The binder covers a sheet of beta strands and an adjoining loop near the N terminus of its target, a PilZ domain-containing protein from Acidobacteriota. It is a helical minibinder of 66 residues. Every structure and every effect on binding described here is predicted by computation, not measured.

Target sequence: MEEPSVQNRRHPRYLADLEVIIYRQEDAIRAHIAQISRGGCLIFPPLPDPAASQLKMSFRLGEDLPYTNCKGEVAYSINDRGTGVVFTEISRYNQDLITDYFERRLAAQKQPGA

Starting binder sequence: HLNLDGFSEEDKAALRSVLREAIAKNFTKEEFITKLADVLSFSQVQKIQKGVSTENPKELLKAVNQ

In silico complex, binder last:
């Protein structure tokens, strides 16, 4: 039984399906965001050779939205769960966009049904 | 050193619960981090992850229980 919504209301994480470009010192990787929050994201499949190092990230929340560019740091990497990344440099505006985008979508999903 | 400044009492309670389960069931590091990720923020998990790599779960539980 999987829910599309957040499982922890204190620190909400949203299920996502977003492409992201991850820029590391020696390479750039096309990756996939499977979960996202105001403070970080979960990359799945996990990044190759994950090291605790700073990353630059470029993704967009929707086709009609501009790209979000931010910096992050690998927090953990687990083979069957993914690579957890903390956002270390992201504007308050972009953090609010993440929350607003996903909360609107969750609200729309619940509005038609009871 | 593990610094829990900024953790709410609810977050500390959640951390204690995961730690007790981890000790009782002898979680692998991956199982522990997976369970933490369900109840804590990415930055909180990162902070705990750094502590686990230098201290064992029983010592972390003592620190949380202060």
């Amino acid at each position: 039984m999987e829910e599309p919504s957040v499982q922890n209301r204190r620190h909400p994480r949203y299920l996502a399906d977003l492409e992201v470009i991850i820029y590391r010192q020696e390479d750039a990787i096309r990756a996939h965001i499977a979960q996202i929050s105001r403070g970080g994201c979960l990359i799945f499949p996990p990044l190759p050779d994950p090291a605790a190092s700073q990353l630059k990230m470029s993704f967009r929340l929707g086709e009609d939205l501009p790209y979000t560019n931010c910096k992050g740091e690998v927090a953990y990497s687990i083979n069957d769960r993914g690579t957890g990344v903390v956002f270390t440099e992201i504007s308050r505006y972009n953090q609010d966009l993440i929350t607003d985008y996903f909360e609107r979508r969750l609200a729309a999903q619940k509005q038609p049904g009871a | 050193h593990l610094n829990l400044d900024g953790f709410s009492e609810e977050d500390k309670a959640a951390l204690r619960s995961v730690l007790r389960e981890a000790i009782a069931k002898n979680f692998t590091k991956e199982e522990f981090i997976t369970k933490l990720a369900d109840v804590l923020s990415f930055s909180q998990v990162q902070k705990i992850q750094k502590g686990v790599s230098t201290e064992n779960p029983k010592e972390l539980l003592k620190a949380v229980n202060q």

The target's strands present R13, L42, Y76, I78, R81 and V86, among others, to the binder's second and third helices. The target's loop carries N8, R10 and H11, and is approached by the binder's first helix and the turn between the other two. Each mutant is made from, and compared with, the best design so far, called the working design.

## Mutant 1: T34I and V39T

Both substitutions lie in helix 2, where T34 rests against target R81 and the backbone of V39 hydrogen bonds to target R10. The double mutant is predicted to bind the target better, and it becomes the working design.

I34 touches target I78 as well as R81, as suits a larger hydrophobic side chain. T39 resembles valine in shape but has a hydroxyl, which hydrogen bonds to target R10, while its backbone now bonds to both N8 and R10. Either substitution, or both, could account for the gain.

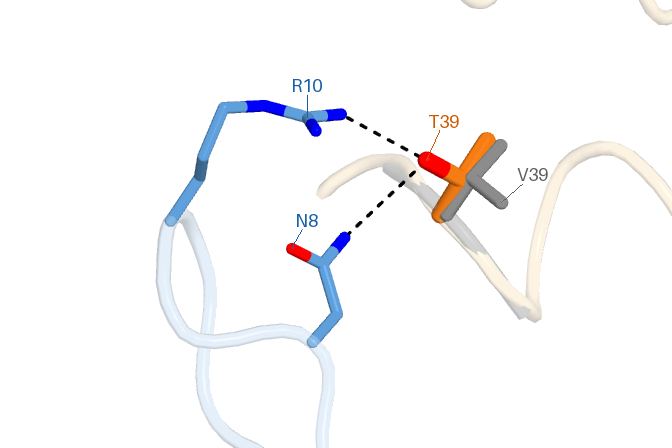
V39T beside target N8 and R10, with the old side chain in gray, the new one in orange and target residues in blue. Only one of the repeated predictions is pictured each time, with dashes for its possible hydrogen bonds; the text counts only contacts that most of the models share.

## Mutant 2: D11E and F42L

D11, in helix 1, forms a salt bridge with target R10 and a hydrogen bond with target H11. F42, in helix 3, sits in a pocket lined by target R13, S37, G40, C41, L42 and G84. With D11E and F42L, the binder is predicted to hold the target far less firmly, and neither is kept.

The mutant cannot be placed reliably on the target, so its contacts are unknown. Glutamate may overreach, or leucine may fill the pocket less well than a flat ring.

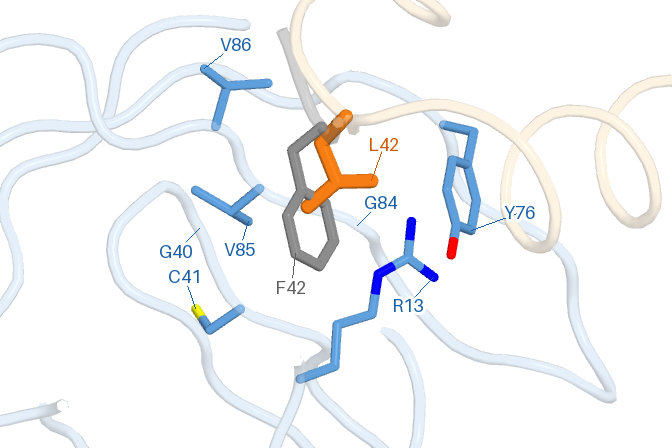
F42L with target R13, G40, C41, Y76 and G84 to V86.

## Mutant 3: D11N and L40F

D11N removes the charge that pairs with target R10. L40F alters the loop after helix 2, where the leucine's backbone hydrogen bonds to target R13. Modeling suggests that the binder loses affinity, so the working design stands.

N11 bonds to target N8 instead of R10 and H11. F40 keeps the backbone bond and also meets target N8 and R9. Other binder residues pick up target R9, but T39 lets go of target R10, and I34 of target R81. The new contacts apparently do not repay those lost.

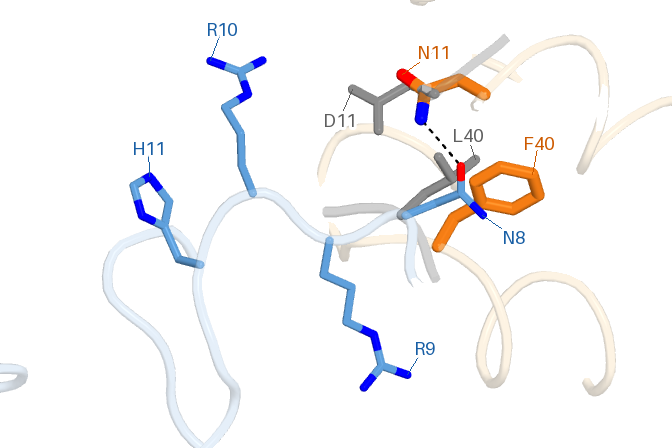
L40F and D11N with target N8, R9, R10 and H11.

## Mutant 4: D38P and Q49F

D38, in helix 2, only grazes target N8, and Q49, in helix 3, only grazes target A75. This variant is predicted to bind the target far worse and is set aside.

P38 brushes target R13, and F49 makes no more of target A75 than glutamine does. Binder T39 loses its side-chain bond to target R10. Proline lacks the amide hydrogen that a helix needs and may distort this turn, although its effect is not separated from that of Q49F.

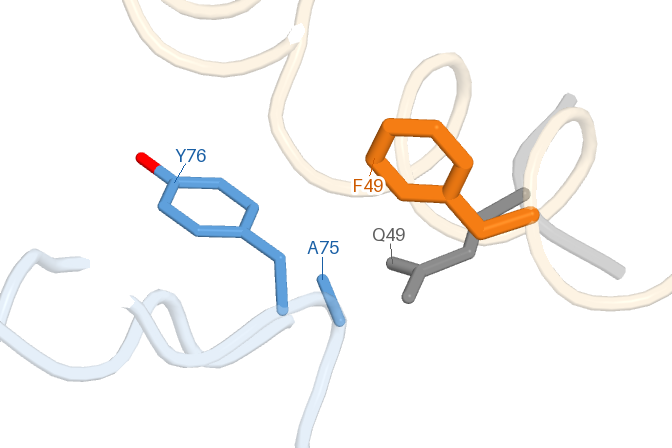
Q49F beside target A75 and Y76.

## Mutant 5: S41D

S41 lies in the loop before helix 3, against target H11. The modeled complex suggests that S41D loosens binding, and serine is retained.

D41 still touches target H11, and binder D38 gains a salt bridge with target R81. However, binder D11 loses target H11, and T39 loses its backbone bond to target R10. An acid might seem suited to this basic loop, but its size or charge appears to disturb the existing network.

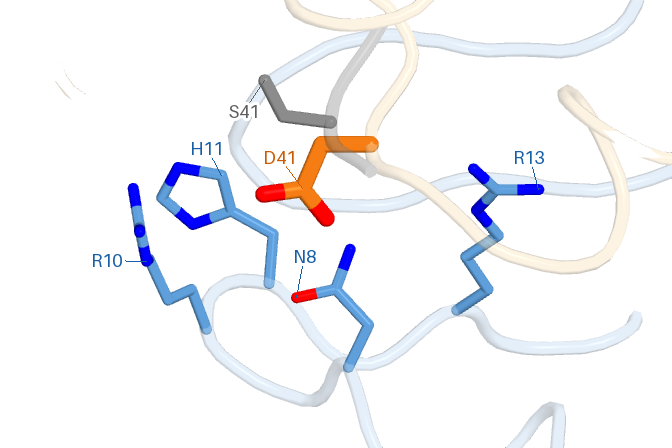
S41D with target N8, R10, H11 and R13.

## Mutant 6: T39V and S41D

Here S41D, at the contact with target H11, is combined with a return to valine in place of T39, which bonds to target N8 and R10. In this binder, the pair greatly reduces predicted binding and is not adopted.

V39 scarcely reaches target R10. D41 touches target R10 and H11 and bonds to the latter's backbone, but binder D11 and Q44 lose their hydrogen bonds to that histidine. The setback exceeds that of S41D alone, which suggests that the hydroxyl of T39 helps secure the target's loop.

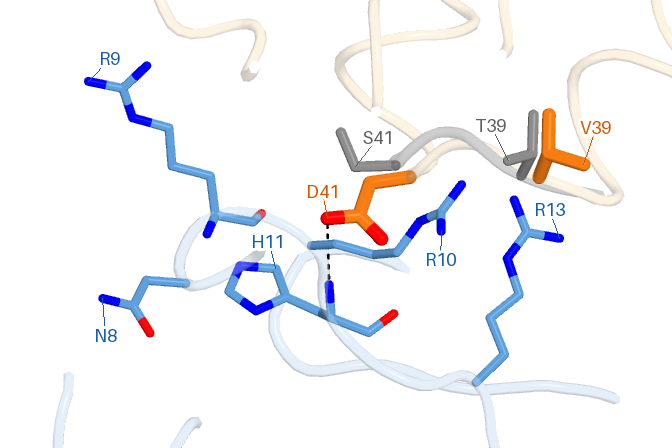
S41D and T39V with target N8 to H11 and R13.

## Mutant 7: L36A

L36 belongs to helix 2 and has no lasting contact with the target. The L36A variant is predicted to bind better, and it becomes the working design.

A36 makes no lasting contact either, so the interface does not explain the gain. A smaller side chain might let the binder's helices settle differently, but that is conjecture.

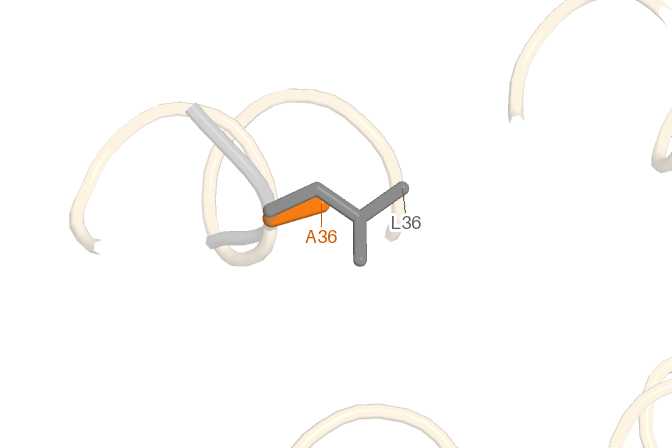
L36A, with no target residue near enough to be drawn.

## Mutant 8: S41G

This substitution removes the serine side chain that lies against target H11. With S41G, the binder is expected to hold the target much less firmly, so S41 stays.

G41 only skims target R10. Binder F42 gains target Y76, but D11 loses target H11 and I33 loses target I78. Glycine may leave the loop too flexible. Since aspartate also fares worse, the position seems to suit a small, neutral side chain.

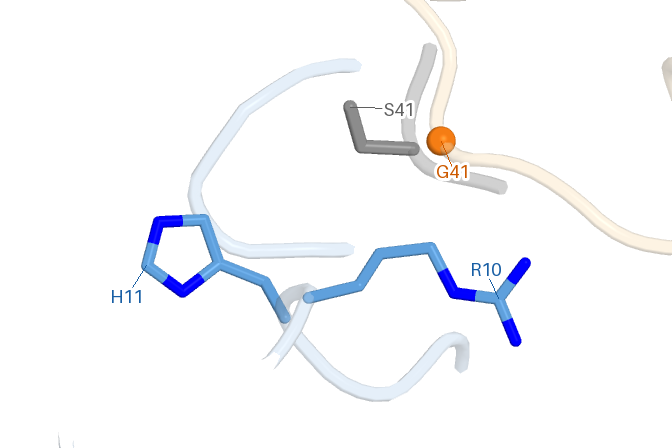
S41G beside target R10 and H11.

## Mutant 9: F42H and Q49K

Both substitutions are in helix 3, where F42 fills the pocket near target C41 and L42, and Q49 lies lightly against target A75. Modeling suggests that the binder loses much of its affinity, and both are discarded.

No dependable binding mode emerges. Histidine is smaller and more polar than phenylalanine and may be costly to bury here, though the lysine could also contribute.

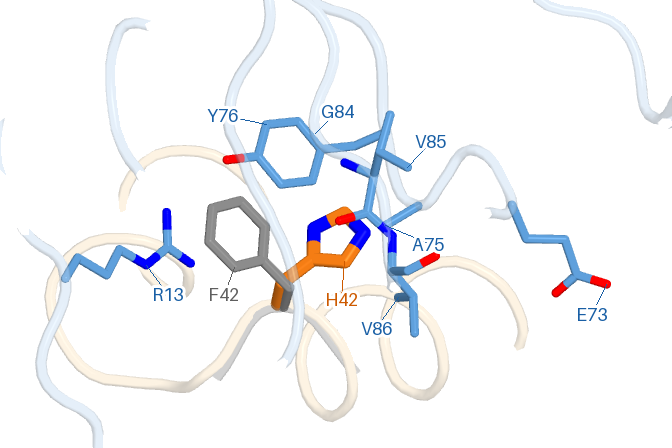
F42H, with the variant laid onto the earlier design's pose, among target R13, E73, A75, Y76 and G84 to V86.

## Mutant 10: I34D and F42I

I34 leans on target I78 and R81, while F42 occupies the pocket beside target R13. The mutant is predicted to bind the target worse, leaving the working design unchanged.

D34 gives up target I78 but forms a salt bridge and a backbone hydrogen bond with target R81, which binder A37 and D38 also engage. I42 touches target C41, Y76 and G84 to V86, leaving R13, S37, G40 and L42. The added polar contacts may fail to compensate for a partly vacated pocket.

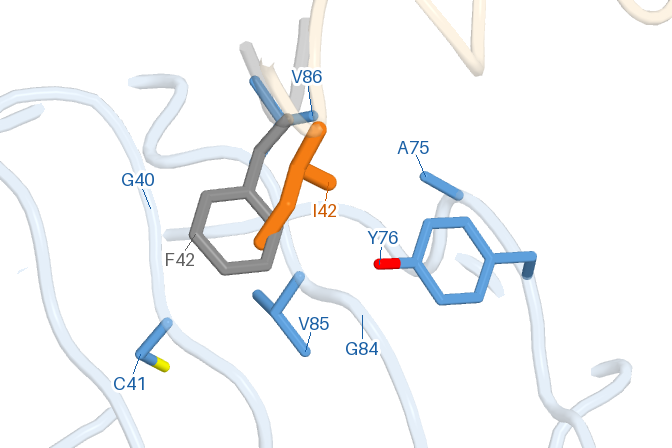
F42I with target G40, C41, A75, Y76 and G84 to V86.

## Mutant 11: E10W and L40W

Tryptophans replace E10, which lies against target R10, and L40, whose backbone bonds to target R13. The modeled complex suggests that the pair greatly loosens binding, and neither is carried forward.

Each tryptophan keeps the old contact and adds none. Although binder D38 pairs with target R81, D11 loses both target R10 and H11. One or both bulky rings probably crowd the arrangement around the target's loop.

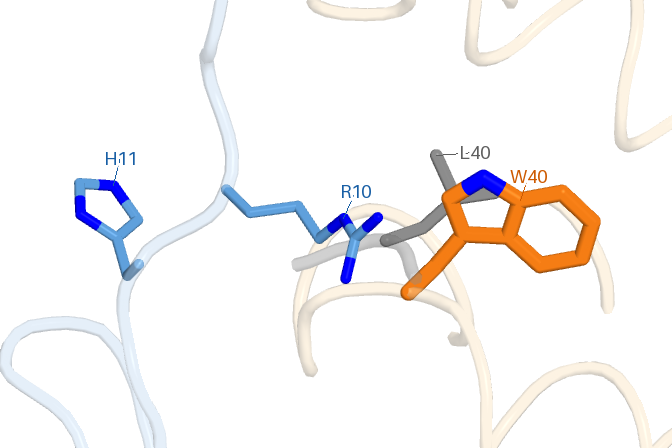
L40W beside target R10 and H11.

## Mutant 12: E10A and T39N

Binder E10 and T39 both meet target R10, and T39 also bonds to target N8. In this binder, E10A with T39N reduces predicted binding, so both old residues remain.

A10 hardly reaches the arginine, and N39 has no persistent partner on the target. Polarity alone evidently does not reproduce threonine's bonds, perhaps because its branched shape positions the hydroxyl. The loss of the glutamate's charge may matter too.

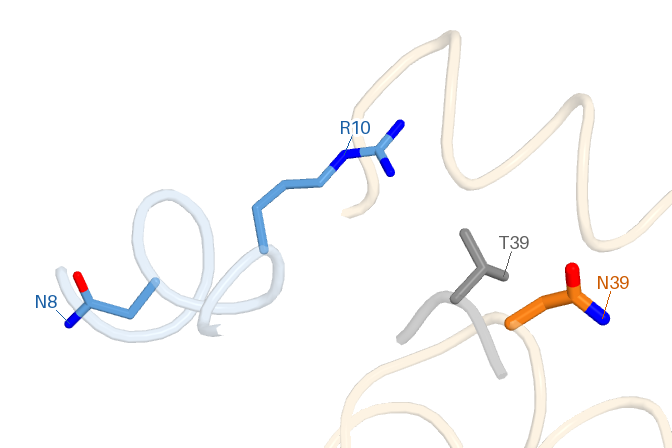
T39N beside target N8 and R10.

## Mutant 13: E10D and F42Y

E10D shortens the side chain that touches target R10, and F42Y adds a hydroxyl to the ring in the target's pocket. This variant is expected to bind far worse and is dropped.

D10 falls out of contact. Y42 keeps most of the pocket, exchanges target S37 for V86, and bonds to the backbone of target L42. Meanwhile, binder D11 loses target H11, and T39 loses target N8. Accommodating the hydroxyl may displace the binder, but E10D could share the responsibility.

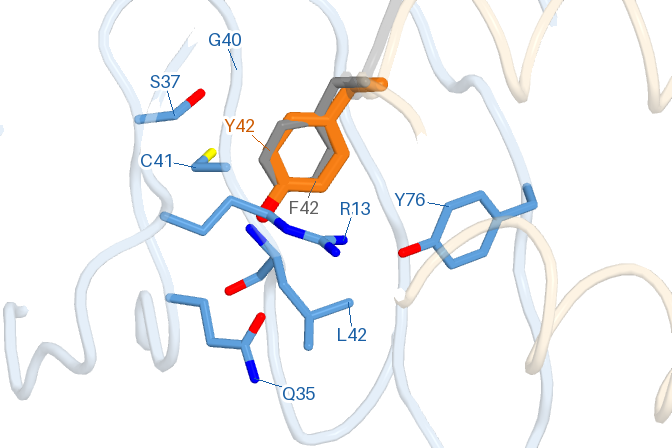
F42Y with target R13, Q35, S37, G40, C41, L42 and Y76.

## Mutant 14: I48V and V52T

I48 and V52 lie in helix 3, and neither keeps contact with the target. With both substitutions, the binder is predicted to hold the target more firmly, and this mutant becomes the working design.

The new residues also stay clear of the target, but binder F42 now touches target Y76 as well as its earlier partners. Helix 3 may seat a little differently. That contact also appears with S41G, however, so it cannot by itself guarantee a gain.

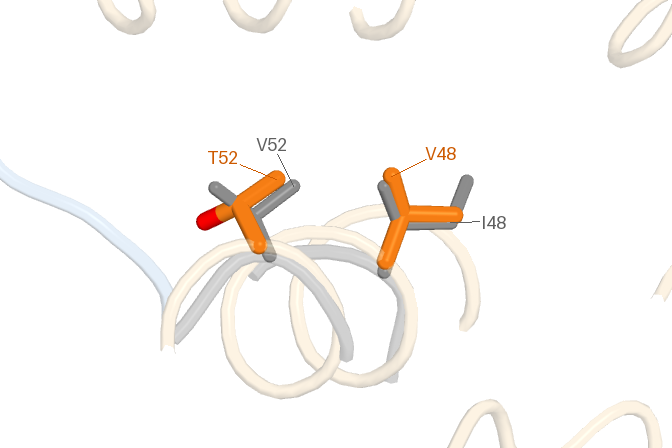
I48V and V52T, with no target residue near enough to be drawn.

## Mutant 15: I33L and F42Y

I33, in helix 2, rests on target Y76 and I78, and F42 now spans the pocket from target R13 to Y76. Modeling suggests that the double substitution costs a great deal of affinity, and it is not kept.

The binder shifts, and L33 retains only a glancing contact with target I78. Y42 again bonds to the backbone of target L42, and again binder D11 loses target H11 and T39 loses target N8. Despite gains at target I78 and R81 from binder E30 and D38, these repeated losses point toward tyrosine, though it is never tested alone.

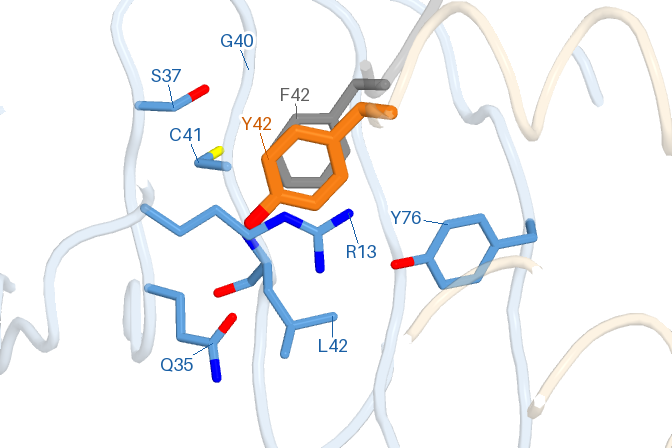
F42Y among target R13, Q35, S37, G40, C41, L42 and Y76.

## Mutant 16: D11N

This single substitution neutralizes the aspartate that engages target R10 and H11. The D11N variant is predicted to bind the target far worse, so D11 is retained.

N11 only brushes target N8. Binder T39 loses bonds to target N8 and R10, and S41 leaves target H11, while E30 gains target I78. Because asparagine is nearly the same size as aspartate, the negative charge is probably what organizes this region. The milder loss in mutant 3 comes with L40F and a different background.

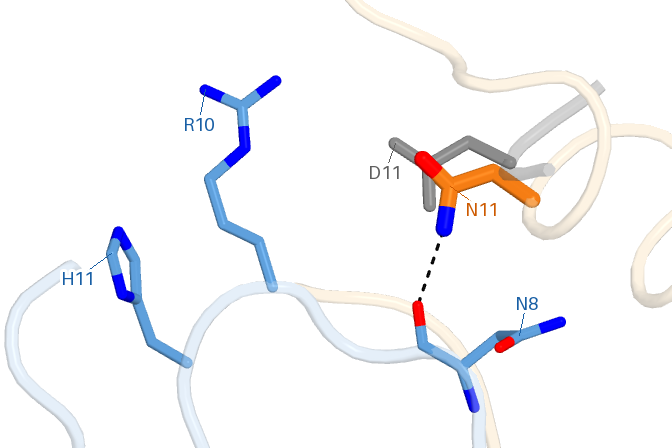
D11N with target N8, R10 and H11.

## Mutant 17: F42I

Here the only change is to the phenylalanine that reaches from target R13 to Y76. The modeled complex suggests that F42I loosens binding sharply, and the working design stands.

As in mutant 10, isoleucine lies toward target G84 to V86 and abandons R13, S37, G40 and L42. The binder shifts, its Q49 and K50 finding target A75 and E73, while D11 loses target H11 and T39 loses target N8. Hydrophobicity alone seems insufficient, and the ring's shape probably sets the position of the whole binder.

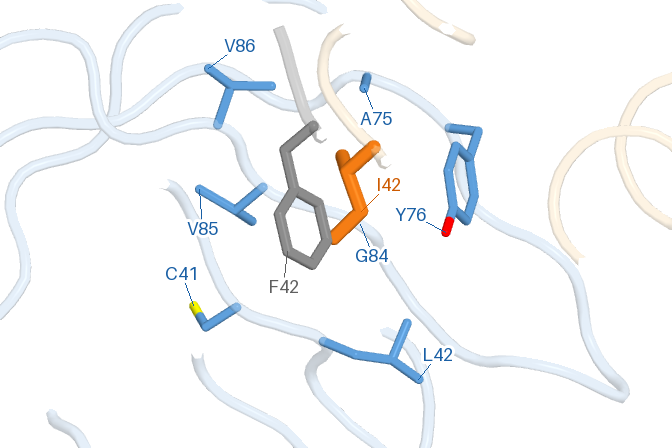
F42I with target C41, L42, A75, Y76 and G84 to V86.

## What the target wants from a binder

The best design overall is mutant 14, which carries T34I, L36A, V39T, I48V and V52T. It is predicted to bind far better than the starting binder, with a confidently modeled interface.

Final binder sequence: HLNLDGFSEEDKAALRSVLREAIAKNFTKEEFIIKAADTLSFSQVQKVQKGTSTENPKELLKAVNQ

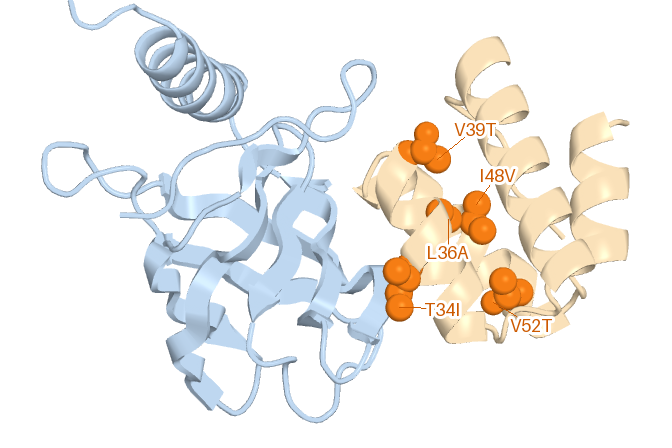
The final complex, with the target in pale blue, the binder in pale orange and side chains that differ from the start as orange spheres.

On the target's strands, the predictions favor phenylalanine at binder position 42, with the hydrophobic I33, I34 and V45 covering target Y76, I78 and the stem of R81. Binder Q46 adds hydrogen bonds to target E73 and V74, although neither V45 nor Q46 is varied.

At the target's loop, they favor aspartate at binder position 11 for target R10 and H11, threonine at 39 for target N8 and R10, and a small, neutral serine at 41 against target H11. Binder E10 and Q44 support this network. Away from the interface, they favor alanine at 36 and the pairing of valine at 48 with threonine at 52, for reasons that remain unclear.

The predictions argue against replacing binder F42, neutralizing D11, or putting glycine or aspartate at 41. On the weaker evidence of double mutants, they also discourage proline at 38 and bulky aromatics at 10 and 40. New salt bridges with target R81 do not rescue the mutants that gain them, so the modeled target rewards keeping its pocket filled and its loop held at the same time.